The starting design is an antibody Fv set against a helix and a neighboring strand of argininosuccinate synthase from Actinomycetes. Its heavy chain (HC) reaches across both, while its light chain (LC) mostly covers the helix. All structures here are modeled, and every binding outcome is a prediction drawn from them, not a measurement.

Target sequence, possibly a single domain: MNDHPVHAVVTFDEGVPVAVDGETLTVPEAVRELNFRAGVVRSSLGSVALRVARTAIRGGSGEVDITLLEGRVVGIVARSEESLYDFAS

Starting design: VH: QVQLVQSGAEVKKPGSSVKVSCKASGGTSSISFTHWVRQAPGQGLEWMGEIFTVIGKTDYNQRFKGRVTITADESTSTAYMELSSLRSEDTAVYYCARGNINEAAFGMSIWGQGTLVTVSS VL: DIVMTQTPLSLSVTPGQPASISCRSSQSLLDIFGFINLHWYLQKPGQSPQLLIYEASNRASGVPDRFSGSGSGTDFTLKISRVEAEDVGVYYCMQDLQPPYTFGQGTKLEIK

Numbering is sequential along each chain, and residues without HC or LC belong to the target. Binder phenylalanines line the helix from Ser47 to Ala56, and HC Asn102 hydrogen-bonds to the strand backbone at Val73. Salt bridges join LC Glu55 to Arg51 and HC Asp59 to Arg58.

## Variant 1: Three heavy loops

HC p.Ile31Arg, p.Phe52Tyr and p.Ile101Val alter residues that cover Val52, Ala56 and the strand from Val73 to Gly75. With these changes, the binder is predicted to hold the target far less firmly. No reliable pose emerges, though arginine may be a poor match for this nonpolar surface.

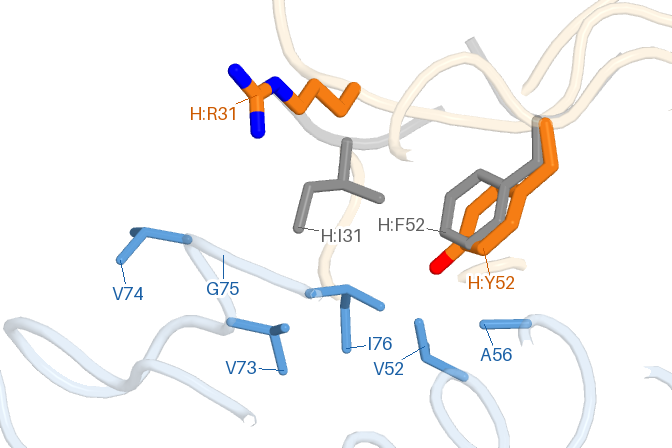
HC p.Phe52Tyr and p.Ile31Arg are laid onto the earlier pose near Val52 and Val73, with old side chains gray, new ones orange and target residues blue. Here and below, any dashes link polar atoms that lie close in one sampled model; some don't hold up in repeat predictions, and the text doesn't count them.

## Variant 2: HC 57 and 101

HC p.Lys57Arg replaces a lysine touching Arg58 and the Ala56 backbone, and HC p.Ile101Leu reshapes a contact with Val52 and Val73. The binder is expected to bind about as tightly, so neither is kept. HC Arg57 only grazes the target, and HC Leu101 retains just Val52, which HC Phe52 loses. The thinner contacts do not explain the tie.

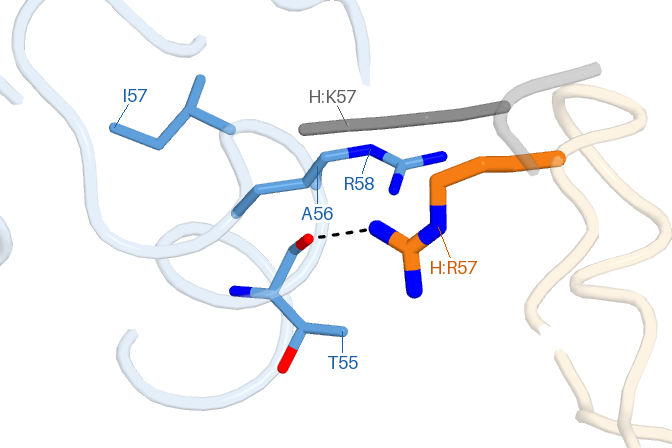
HC p.Lys57Arg appears beside Ala56 and Arg58.

## Variant 3: The helix end

HC p.Phe33Arg, p.Ile55Leu and p.Asp59Gly replace partners of Thr55, Ala56 and Arg58, respectively. The target is predicted to be bound worse than by the best design so far. The pose is uncertain, but removing an acid and adding a positive charge near Arg58 could be unfavorable.

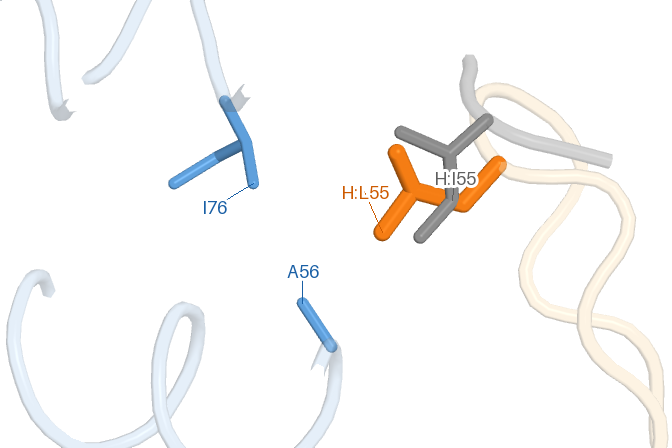
HC p.Ile55Leu is shown with Ala56 and Ile76.

## Variant 4: Three rings

HC p.Phe106Ile, LC p.Phe33Arg and LC p.Phe35Ile replace three rings around Arg51. LC Phe33 also touches Pro17, Val27, Leu50 and Arg54. The modeled hold is far less firm, with no dependable pose. Lost aromatic packing and repulsion between arginines are both plausible causes.

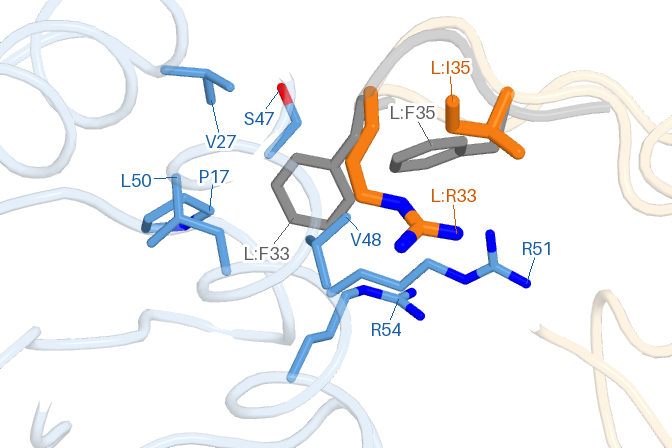
LC p.Phe33Arg and p.Phe35Ile are overlaid on the earlier pose near Val48, Leu50 and Arg51.

## Variant 5: Polar aromatics

HC p.Phe106Tyr adds a hydroxyl to the ring on Arg51 and Val52, while LC p.Phe33His changes the ring against Pro17, Val27 and Leu50. The binder is expected to bind far less tightly. No pose can be trusted, but aromatic character alone seems insufficient in at least one of these spots.

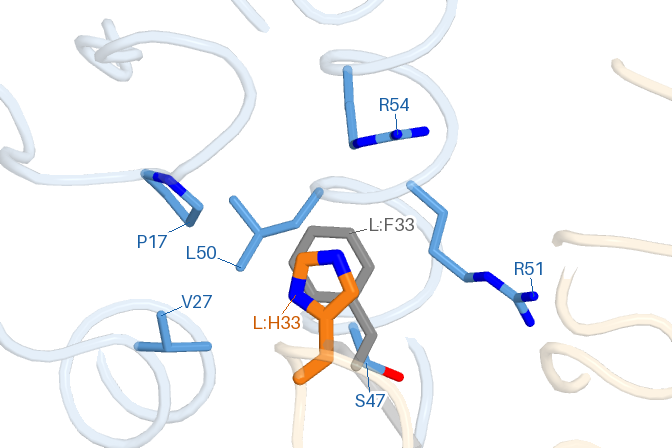
LC p.Phe33His is drawn with Pro17, Val27 and Leu50.

## Variant 6: Two charged positions

HC p.Lys57Arg, at the contact with Ala56 and Arg58, now accompanies LC p.Asp31Ile, which replaces an acid grazing Arg51. The prediction has the target bound worse than by the best design so far. HC Arg57 keeps the lysine's contacts and adds Phe87, but LC Ile31 finds no lasting partner and HC Ile55 loses Ala56. Removing negative charge near Arg51 may contribute.

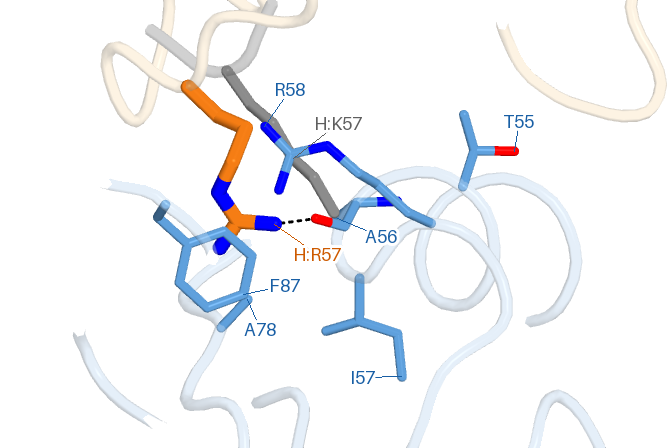
HC p.Lys57Arg is shown with Ala56, Arg58 and Phe87.

## Variant 7: HC 52 and 58

HC p.Phe52Arg replaces the ring on Val52 and Ala56, and HC p.Thr58Ser trims a residue brushing Arg58. The binder is predicted to hold on far less firmly. Its placement is unresolved, but a charge on that nonpolar patch is the likelier cause.

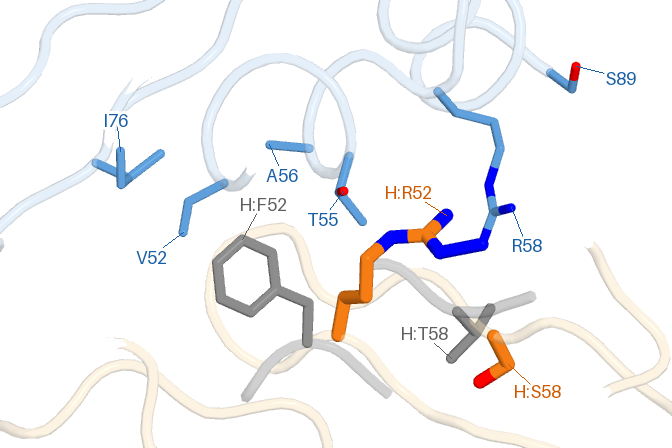
HC p.Phe52Arg and p.Thr58Ser appear with Val52, Ala56 and Arg58.

## Variant 8: LC 33 and 35

LC p.Phe33Asp and p.Phe35Gly replace the rings covering the helix from Ser47 to Arg54. Binding is expected to be less tight. LC Asp33 forms a salt bridge with Arg51, and LC Asp31 gains bridges to Arg51 and Arg54. However, LC Gly35 hardly reaches the target, and HC Asp59 loses its bridge to Arg58. The new charge pairs apparently cannot repay the lost packing.

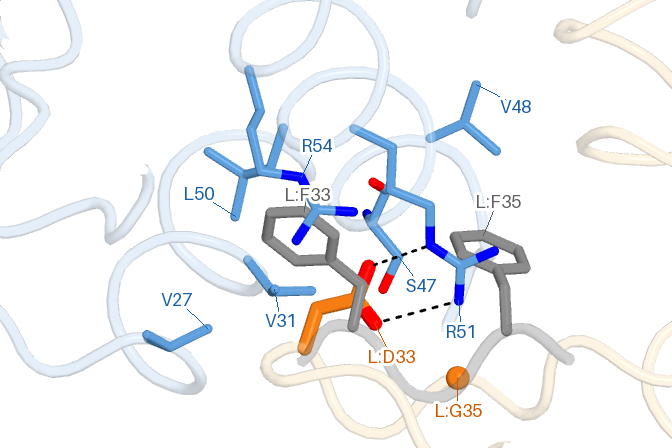
LC p.Phe33Asp and p.Phe35Gly are drawn with Ser47, Arg51 and Arg54.

## Variant 9: Nonpolar swaps

HC p.Ile31Val shortens a strand contact, while HC p.Phe52Met and p.Phe106Pro replace two rings on Val52. The target should, by prediction, be bound worse than by the best design so far. There is no clear pose, but shape may matter here as well as hydrophobicity, and proline could distort its loop.

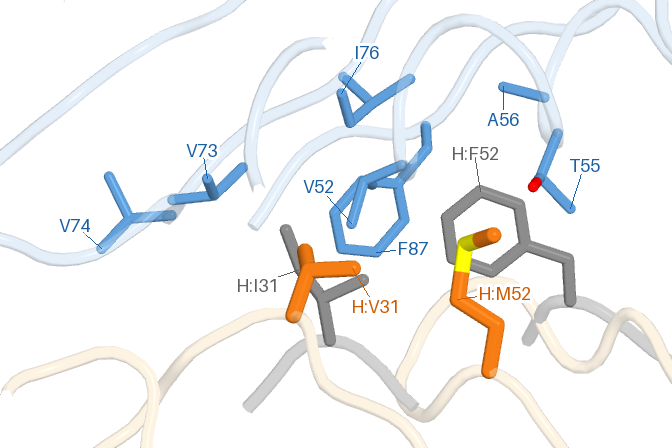
HC p.Ile31Val and p.Phe52Met are shown with Val52, Ala56 and Val73.

## Variant 10: HC 55 and 57

HC p.Ile55Val shortens a residue resting on Ala56, and HC p.Lys57Arg replaces the lysine bonded to that alanine's backbone. The binder is predicted to hold the target more firmly, and both changes carry forward.

HC Arg57 now hydrogen-bonds to the Thr55 backbone and lies against Arg58 and Tyr85, while HC Val55 makes only glancing contacts. The same arginine brought no gain in variants 2 and 6, so context seems to matter. Perhaps a smaller neighbor lets it settle differently.

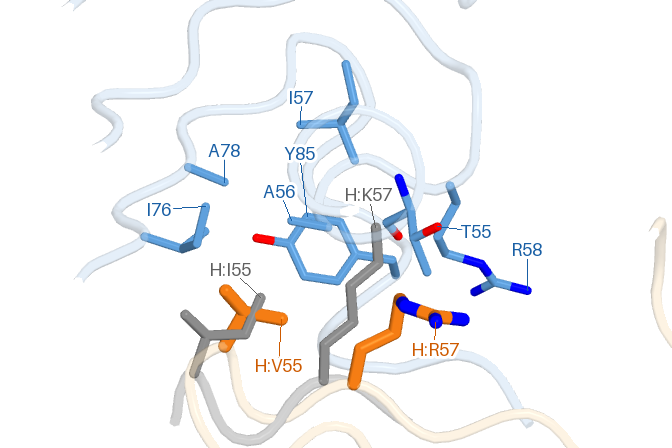
HC p.Lys57Arg and p.Ile55Val appear with Thr55, Ala56, Arg58 and Tyr85.

## Variant 11: The periphery

HC p.Val54Ala trims a residue grazing Ile76, while HC p.Gly99Ala and LC p.Leu97Glu alter positions without stable target contacts. The binder is expected to bind about as tightly, and the changes are set aside. LC Asp96 gains a backbone hydrogen bond to Arg51, but none of the new side chains engages the target, which may explain the tie.

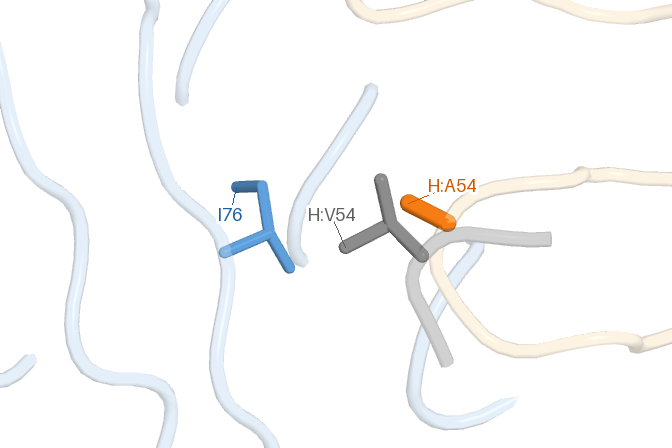
HC p.Val54Ala is shown with Ile76.

## Variant 12: Longer side chains

HC p.Asn102Gln extends the residue bonded to the Val73 backbone. HC p.Val54Leu and LC p.Asn37Gln extend residues skimming Ile76 and Arg51. The target is predicted to be bound far worse than by the best design so far.

HC Leu54 reaches Phe87 and LC Gln37 hydrogen-bonds to Arg51, but HC Gln102 loses the backbone bond. HC Ile101 also loses Val73, and LC Phe35 loses Val48. The strand contact may depend on asparagine's shorter reach.

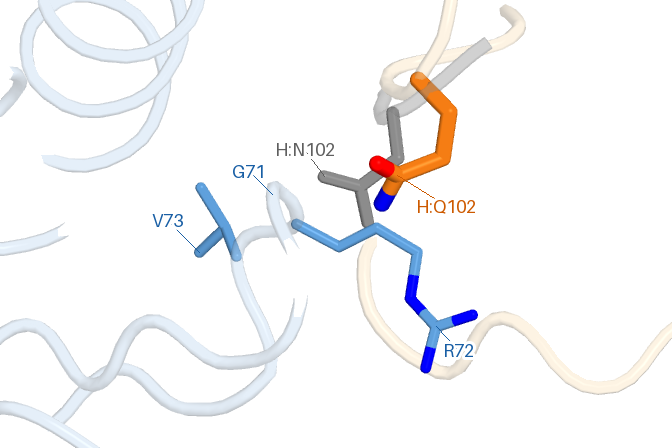
HC p.Asn102Gln is drawn with Gly71, Arg72 and Val73.

## Variant 13: HC 33, HC 101 and LC 97

HC p.Phe33Ile replaces the ring on Thr55, HC p.Ile101Leu alters the contact with Val52 and Val73, and LC p.Leu97Glu changes a residue with no steady partner. The modeled hold is firmer, and all three carry forward.

HC Ile33 only brushes Thr55, which HC Leu101 and HC Phe52 now cover. HC Glu50 gains a salt bridge to Arg58 and HC Val55 meets Ile76, although HC Ile31 loses Gly75 and HC Phe52 loses Val52. LC Glu97 remains unengaged. Removing the ring may let its neighbors repack, but no change is tested alone.

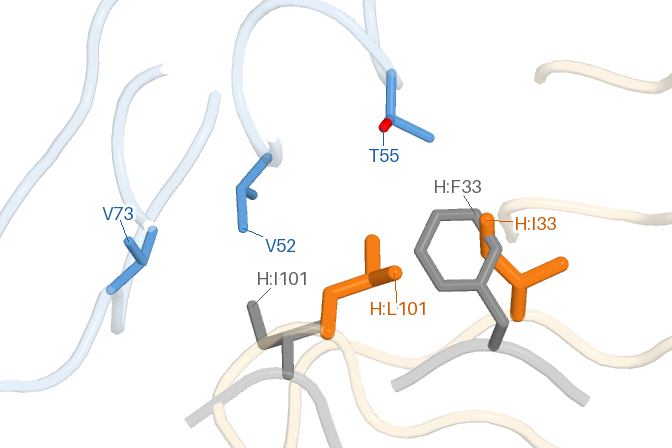
HC p.Ile101Leu and p.Phe33Ile appear with Val52, Thr55 and Val73.

## Variant 14: Strand and helix

HC p.Ile31Gln and p.Asn102Ile replace two partners of Val73, while LC p.Phe35Trp enlarges the ring on Ser47, Val48 and Arg51. The binder is expected to bind far less tightly, and no convincing pose forms. Isoleucine's side chain cannot hydrogen-bond to the strand, and glutamine's polarity or tryptophan's bulk may add to the cost.

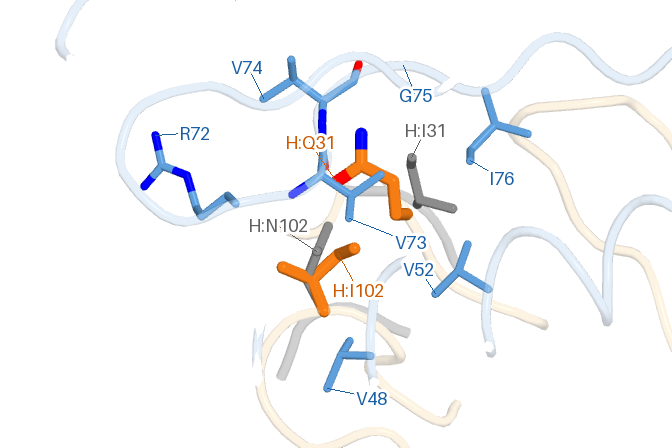
HC p.Ile31Gln and p.Asn102Ile are shown with Arg72, Val73 and Val74.

## Variant 15: A reversion and two arginines

HC p.Leu101Ile reverts the residue on Val52 and Thr55. LC p.Ile32Arg replaces a contact with Val16 and Arg54, and LC p.Asn37Arg a faint one with Arg51. The target is predicted to be bound far worse than by the best design so far.

LC Arg32 lands near Arg54 and LC Arg37 near Arg51, making repulsion a likely cause. HC Ile101 keeps only Val52, and the salt bridge from HC Glu103 to Arg72 disappears.

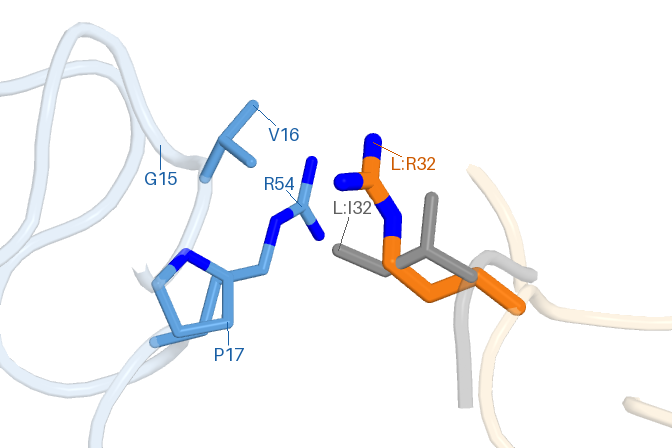
LC p.Ile32Arg is drawn with Val16 and Arg54.

## What this target wants

The best design overall is variant 13, predicted to bind far better than the start. It carries HC p.Phe33Ile, p.Ile55Val, p.Lys57Arg and p.Ile101Leu, plus LC p.Leu97Glu.

Final design: VH: QVQLVQSGAEVKKPGSSVKVSCKASGGTSSISITHWVRQAPGQGLEWMGEIFTVVGRTDYNQRFKGRVTITADESTSTAYMELSSLRSEDTAVYYCARGNLNEAAFGMSIWGQGTLVTVSS VL: DIVMTQTPLSLSVTPGQPASISCRSSQSLLDIFGFINLHWYLQKPGQSPQLLIYEASNRASGVPDRFSGSGSGTDFTLKISRVEAEDVGVYYCMQDEQPPYTFGQGTKLEIK

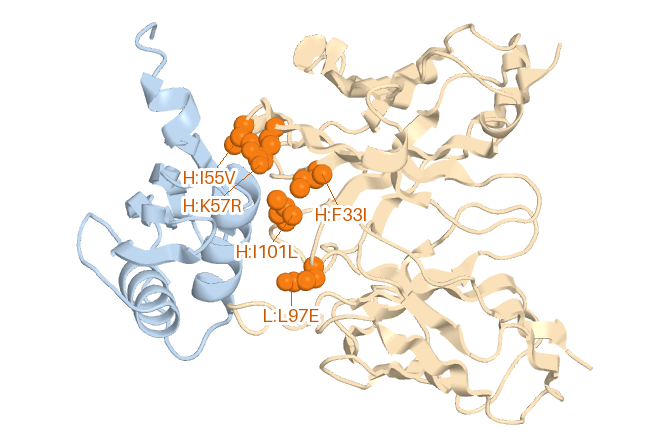
The final complex shows the target in pale blue and the binder in pale orange, with side chains that differ from the start as orange spheres.

Because the changes come in groups, individual preferences remain inferences. The predictions favor keeping phenylalanine at LC 33, LC 35, HC 52 and HC 106 along the helix, with nonpolar LC Ile32 beside Val16. On the strand, they favor HC Ile31 for packing and HC Asn102 for its backbone hydrogen bond. Acids complement the target's arginines: LC Glu55 pairs with Arg51, HC Glu50 and HC Asp59 with Arg58, and HC Glu103 with Arg72.

The predicted gains center on Thr55 and Ala56, with smaller branched residues at HC 33 and HC 55 alongside HC Arg57 and HC Leu101. The predictions disfavor trading the four helix rings for charged or smaller residues, disturbing the Val73 hydrogen bond, or adding positive charge beside Arg51 and Arg54.